A tryptophan, accompanied by a cluster of tyrosines, marks a largely helical surface on a RelE/ParE family toxin from a Cellvibrio type II toxin-antitoxin system. This surface is the target of a 64-residue minibinder. All structures and binding outcomes described here are computed rather than measured.

Target sequence: MRYRISHEASMDLARIYWHGAAKFGEQQAERYYQLLIEQFEKISNAPLAFQSVNNVREGYRRSVCGADSIYYRISNQDGAVEIMRILGRQDLSENL

Starting binder: MDFEKKFEELLKAVKEGKISKDELFRKAIKIHQEFLNENSASSKASKGFFAIFFRMLRKIAKLA

Predicted starting complex, target first:
Amino acid sequence: MRYRISHEASMDLARIYWHGAAKFGEQQAERYYQLLIEQFEKISNAPLAFQSVNNVREGYRRSVCGADSIYYRISNQDGAVEIMRILGRQDLSENL
Amino acid sequence: MDFEKKFEELLKAVKEGKISKDELFRKAIKIHQEFLNENSASSKASKGFFAIFFRMLRKIAKLA
Repeated sequence: MRYRISHEASMDLARIYWHGAAKFGEQQAERYYQLLIEQFEKISNAPLAFQSVNNVREGYRRSVCGADSIYYRISNQDGAVEIMRILGRQDLSENL
Repeated sequence: MDFEKKFEELLKAVKEGKISKDELFRKAIKIHQEFLNENSASSKASKGFFAIFFRMLRKIAKLA
């Protein structure tokens, strides 16, 4: 099973990378980007292994990587994992 | 596929002000996604792709 990255999740990735590069340096941002991609691969290899979060959005699951939560679903059309959002705990806290 | 050529075209578009660096990053993610979805992707090929990908991002950071 392979995965796809939604438009919104790609914007989340860009935000995380550029913010991390500016705040912590390019090496840290590169390493964290690779950790996120590794987590996407883990999700695609065992898509049912991570917590369902139907109370947040029906059909979504959540996997934690570093300071961020990766929200994904499993496509009904081809069974691929769709990475929907990547949101940090600070981002969620600021919105509450 | 020639990822370096695609990345150089994106870098040129940023230099010319035709797209933002955020737009470039999103487009590069799509190229990266297509690479990862191929069954021939190996850890060796992934290391090569990441080297090219991050080299491009570092060039963009220097353009400011």

Each mutant is made from, and compared with, the best design so far, called the parent sequence. Mutated residues always belong to the binder, which meets the target through its second and third helices.

## Mutant 1

The mutations are Ile29 to Leu, Phe54 to Ile and Leu57 to Trp. On the target, Ile29 touches Ser10 and Leu13; Phe54 touches Tyr17, Glu30, Tyr33 and Gln34; and Leu57 touches Tyr17 and Trp18. Applied to the parent sequence, the trio disfavors predicted binding. The pose shifts, and the new residues pack only against target Met11, Tyr17 and Trp18, respectively, suggesting a poorer fit.

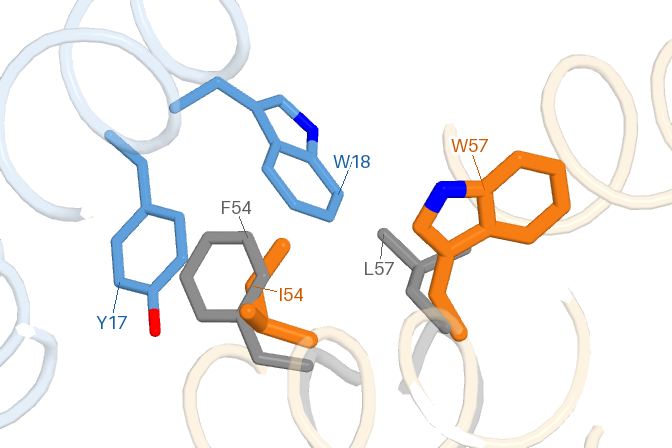
Phe54 to Ile and Leu57 to Trp near target Tyr17 and Trp18 (blue), with old side chains gray, new ones orange and the old binder overlaid on the new pose. Only one of the repeated predictions is pictured each time, with dashes for its possible hydrogen bonds; the description keeps to bonds found in a majority of the models.

## Mutant 2

Arg26 to Ser, Phe50 to Thr and Phe54 to Arg replace an arginine lying against target His7, Ser10 and Met11 and two rings beside target Tyr33. When they are introduced, modelled binding weakens. Ser26 hydrogen-bonds to target Ser10, but Thr50 and Arg54 make little contact, so lost nonpolar packing is a plausible cause.

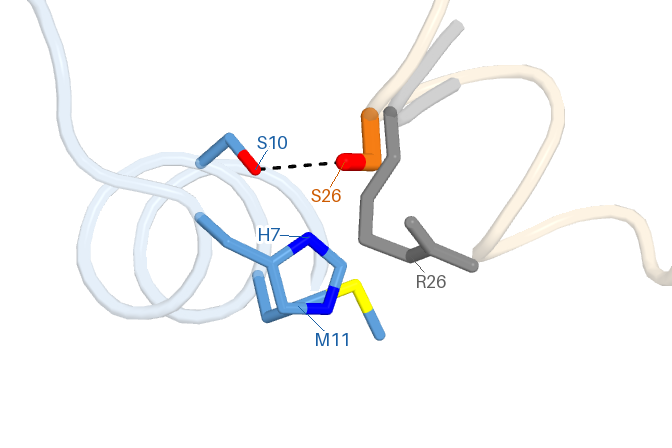
Arg26 to Ser beside target His7, Ser10 and Met11.

## Mutant 3

Phe53 to Tyr adds a hydroxyl to a ring resting on target Tyr33. Predicted affinity falls. Tyr53 hydrogen-bonds to that tyrosine, while binder Arg26 loses target His7 and Ser10. The position may tolerate extra bulk poorly.

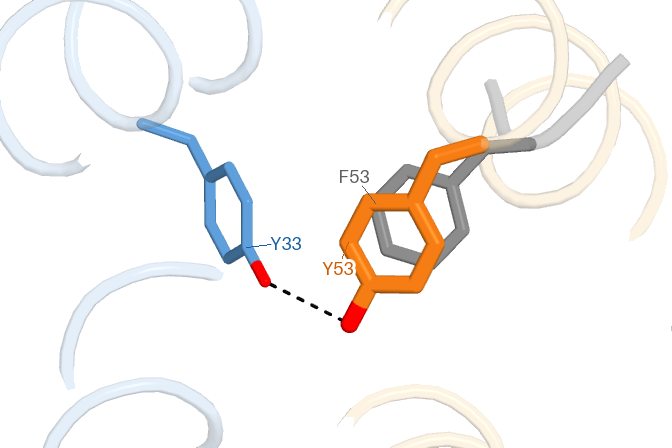
Phe53 to Tyr beside target Tyr33.

## Mutant 4

Gln33 to Glu alters a hydrogen-bond partner of the target's Tyr3 backbone, and Ile60 to Leu alters a contact with target Trp18. The pair appears to impair modelled binding. In a shifted pose, Glu33 bonds to target His7 instead and Leu60 loses steady contact. Glutamate lacks glutamine's amide hydrogen-bond donor, which may contribute.

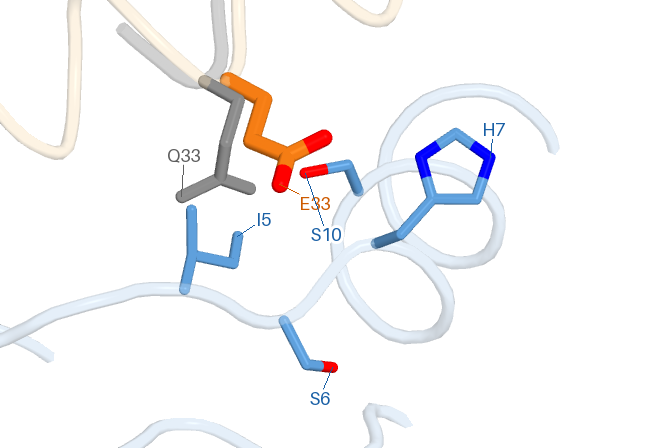
Gln33 to Glu near target Ile5, His7 and Ser10, with the old binder overlaid.

## Mutant 5

Phe50 to Met replaces a ring touching target Tyr33, Gln34 and Ile37. In silico, affinity improves, and this mutant becomes the parent sequence. Met50 keeps only the tyrosine and glutamine contacts, so added contact cannot explain the gain. Perhaps the flexible chain fits more comfortably.

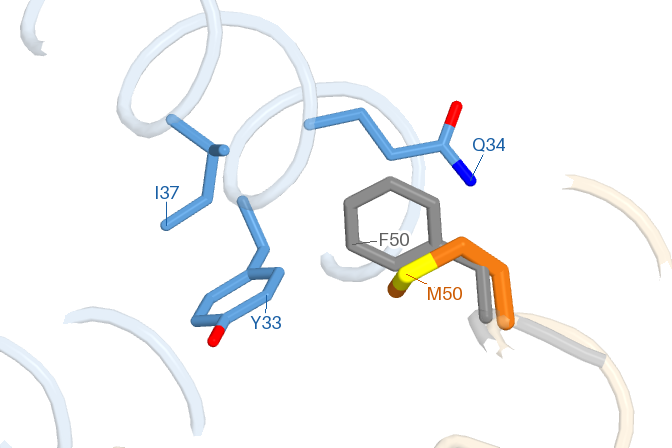
Phe50 to Met beside target Tyr33, Gln34 and Ile37.

## Mutant 6

Ile29 to Ala trims a side chain seated on target Ser10 and Leu13. The mutation disfavors predicted binding. Ala29 touches target Met11 and bonds through its backbone to Ser10, but the pose shifts and binder Phe25 leaves target Leu13, Tyr17 and Tyr33. Isoleucine's bulk probably keeps the helix in register.

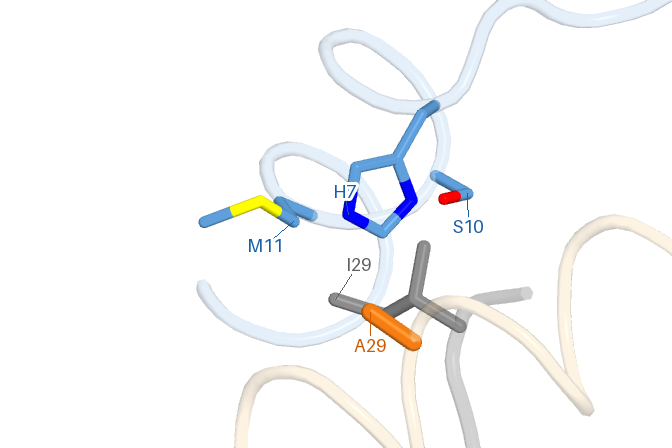
Ile29 to Ala near target His7, Ser10 and Met11, with the old binder overlaid.

## Mutant 7

Phe25 to His accompanies Leu36 to Ala. Phe25 nestles among target Leu13, Ala14, Tyr17, Trp18 and Tyr33, whereas Leu36 only grazes the target. With both introduced, computed binding is greatly weakened. His25 hydrogen-bonds to the tryptophan but loses target Leu13 and Tyr33. A smaller, polar ring may suit this hydrophobic patch poorly, although the mutations are not separated here.

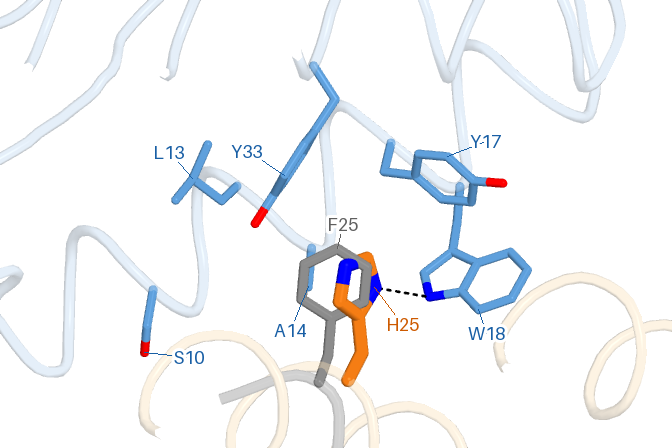
Phe25 to His among target Leu13, Ala14, Tyr17, Trp18 and Tyr33.

## Mutant 8

Leu36 to Tyr enlarges that peripheral residue, and Arg58 to Leu replaces an arginine that lies against target Glu26 and forms a salt bridge with Glu30. Predicted affinity falls sharply. Tyr36 packs against target Tyr3 and Glu41, but the salt bridge disappears and binder His32 loses target Tyr33. Either loss could matter.

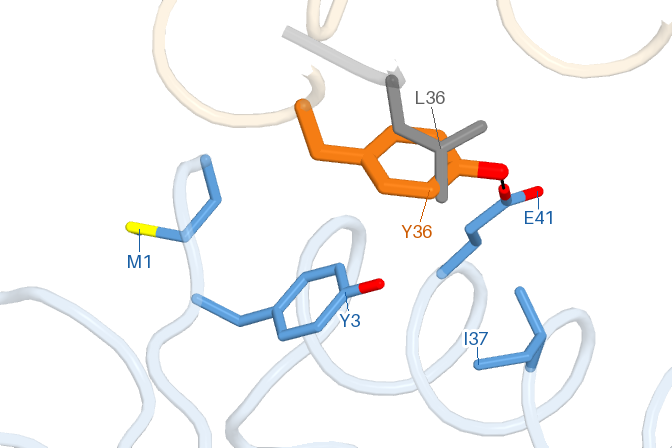
Leu36 to Tyr near target Tyr3, Ile37 and Glu41.

## Mutant 9

Arg58 to Phe, on its own, removes the positive charge beside target Glu26 and Glu30. It appears to impair modelled binding. The binder adopts a different pose, with Phe58 against target Trp18, Ala21, Ala22 and Glu26. This packing seems not to replace the salt bridge.

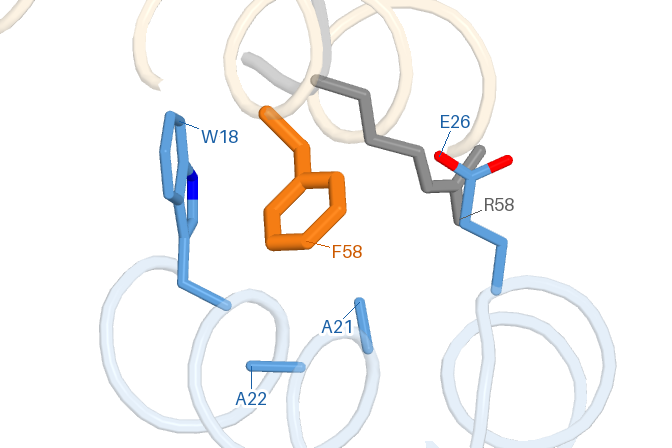
Arg58 to Phe near target Trp18, Ala21, Ala22 and Glu26, with the old binder overlaid.

## Mutant 10

Gln33 to Asp, Phe54 to Ile and Ile60 to Gln alter contacts with the target's Tyr3 strand, Tyr33 region and Trp18, respectively. In silico, affinity declines steeply. No reliable pose emerges, so the responsible mutation cannot be identified.

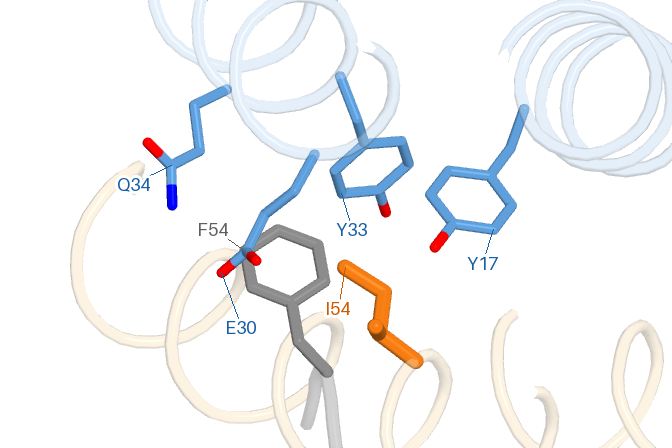
Phe54 to Ile with target Tyr17, Glu30, Tyr33 and Gln34.

## Mutant 11

Gln33 to Gly removes the side chain bonded to the target's Tyr3 backbone, while Ala61 to Arg extends a residue that skims target Trp18 and Glu26. Together they disfavor predicted binding. Arg61 forms a salt bridge with that glutamate, but the pose shifts. Glycine surrenders the strand hydrogen bond and tends to destabilize helices, which may outweigh the gain.

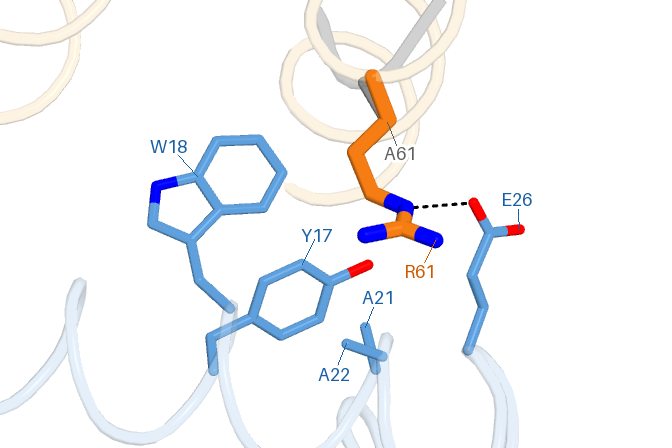
Ala61 to Arg near target Trp18, Ala21 and Glu26.

## Mutant 12

Arg58 to Tyr places a polar aromatic group where arginine meets target Glu26 and Glu30. When it is introduced, modelled binding weakens. The pose changes and Tyr58 finds no stable partner, again suggesting that the charge matters.

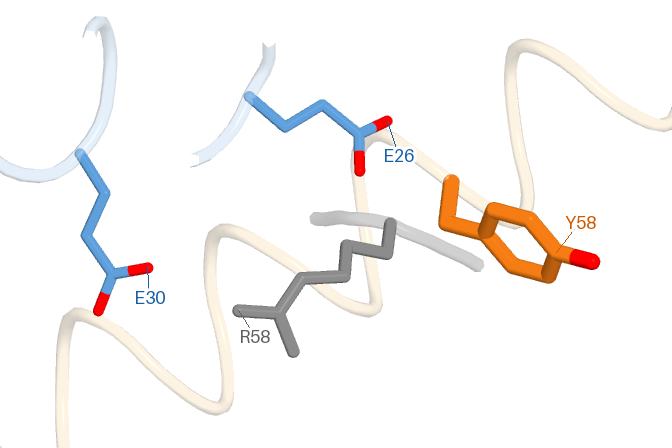
Arg58 to Tyr with target Glu26 and Glu30.

## Mutant 13

His32 to Val, Arg58 to His and Ala61 to Ile replace a hydrogen-bond partner of target Tyr33, the salt-bridging arginine and a marginal contact. Predicted affinity falls. In a different pose, His58 hydrogen-bonds to target Glu26 and Ile61 touches Trp18, while Val32 has no steady contact. The new interactions seem not to repay the polar ones lost.

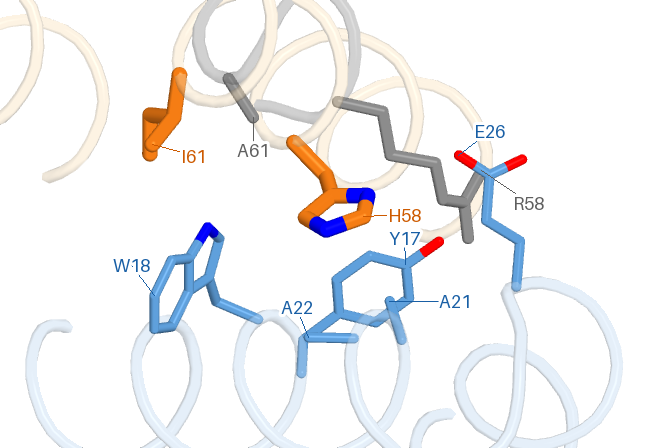
Arg58 to His and Ala61 to Ile near target Trp18, Ala21 and Glu26, with the old binder overlaid.

## Mutant 14

Asn37 to Leu, Ile60 to Leu and Ala61 to Arg are combined. Asn37 has no stable partner, Ile60 rests on target Trp18, and Ala61 brushes it. The combination appears to improve modelled binding and becomes the parent sequence. Leu37 reaches target Arg2, Leu60 retains the tryptophan, and Arg61 lies along target Trp18 and Ala21 while forming a salt bridge with Glu26. Binder Asp22 also gains a hydrogen bond to the tryptophan. Arginine's long stem and charged tip plausibly suit this mixed surface, but no mutation can take sole credit.

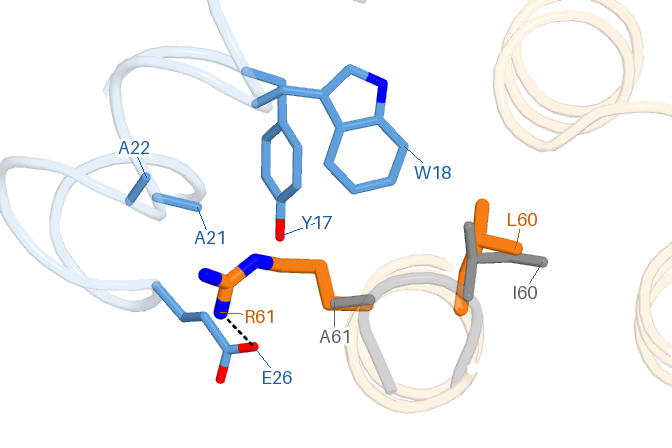
Ala61 to Arg and Ile60 to Leu near target Trp18, Ala21 and Glu26.

## Mutant 15

Arg26 to Gln, Gln33 to Ile and Arg58 to Tyr change contacts with target His7 and Ser10, the Tyr3 backbone, and Glu26 and Glu30, respectively. In silico, affinity drops far below that of the parent sequence. Gln26 hydrogen-bonds to target His7, but Ile33 and Tyr58 offer only packing. Losing both the strand hydrogen bond and a salt bridge is the likely cost.

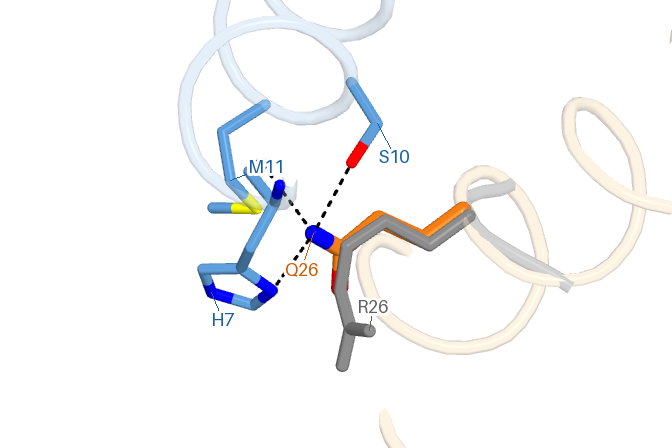
Arg26 to Gln beside target His7, Ser10 and Met11.

## Mutant 16

Phe53 to Trp enlarges the ring touching target Tyr33. The mutation strongly disfavors predicted binding. Trp53 keeps that contact, yet the distant binder Asp22 loses target Met11 and Trp18. As with tyrosine, added bulk may disturb how the helices sit.

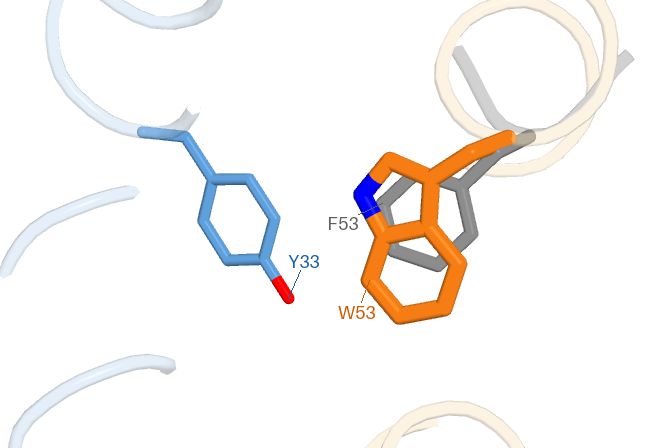
Phe53 to Trp beside target Tyr33.

## Mutant 17

Arg26 to Glu reverses the charge beside target His7 and Ser10, and Phe53 to Leu shrinks the residue against target Tyr33. When both are introduced, modelled binding improves, giving a new parent sequence. Binder Glu26 hydrogen-bonds to target His7 and touches Ser10 and Met11, while Leu53 keeps the tyrosine contact. A better partner for histidine, less crowding, or both could be responsible.

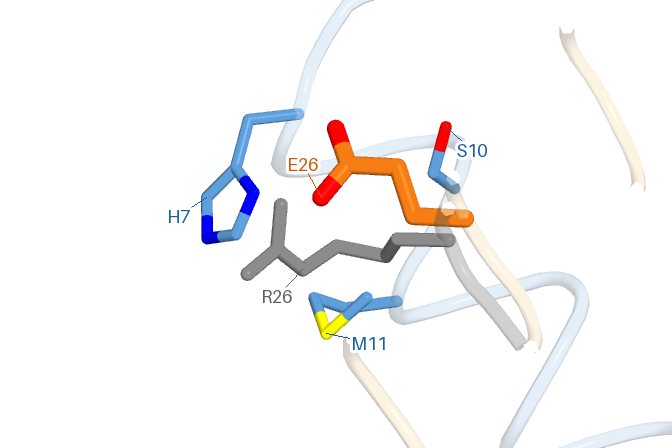
Arg26 to Glu beside target His7, Ser10 and Met11.

## Mutant 18

Phe25 to His, now alone, alters the ring among target Leu13, Ala14, Tyr17, Trp18 and Tyr33. Predicted affinity falls steeply. The pose shifts and His25 retains only the tryptophan, supporting the inference that this patch needs a nonpolar ring.

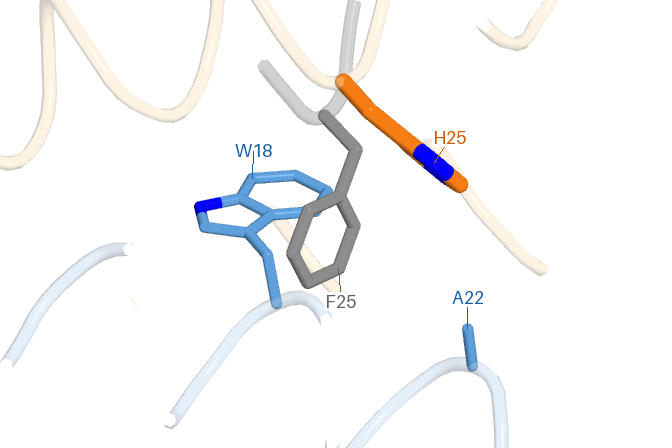
Phe25 to His near target Trp18 and Ala22, with the old binder overlaid.

## Mutant 19

Phe54 to Leu replaces the ring against target Glu30 and Tyr33. It appears to impair modelled binding severely, and no dependable pose is found. Leucine preserves hydrophobicity, so the ring's size or flat shape probably matters.

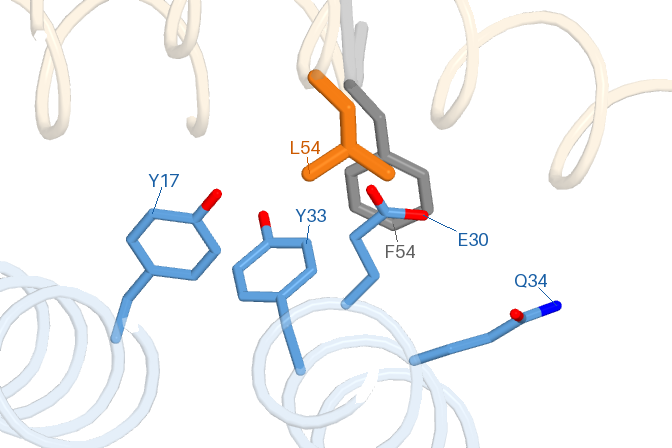
Phe54 to Leu with target Tyr17, Glu30, Tyr33 and Gln34.

## What the predictions favor

The best design is mutant 17, which carries Arg26 to Glu, Asn37 to Leu, Phe50 to Met, Phe53 to Leu, Ile60 to Leu and Ala61 to Arg. It is predicted to bind far better than the starting binder, with a confidently modelled interface.

Final binder: MDFEKKFEELLKAVKEGKISKDELFEKAIKIHQEFLLENSASSKASKGFMAILFRMLRKLRKLA

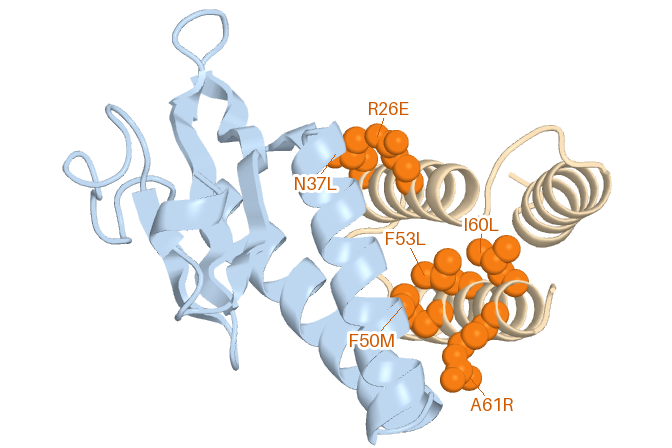
The final complex, with the target pale blue, the binder pale orange and side chains that differ from the start as orange spheres.

The predictions favor a hydrophobic core anchored by binder Phe25 and Phe54, with Ile29 against target Ser10 and Leu13. Around target Tyr33, moderately sized nonpolar side chains suit binder positions 50 and 53, while binder His32 supplies a hydrogen bond. Binder Leu60 covers target Trp18.

Polar partners surround this core. Binder Arg58 and Arg61 pair with target Glu30 and Glu26, respectively, binder Gln33 bonds to the target's Tyr3 backbone, and binder Glu26 bonds to target His7. Of these, only Arg58 is tested in isolation.

The predictions argue against histidine at binder position 25, alanine at 29, larger rings at 53, loss of the ring at 54 and uncharged replacements at 58. A new contact seldom appears worthwhile when it displaces these anchors.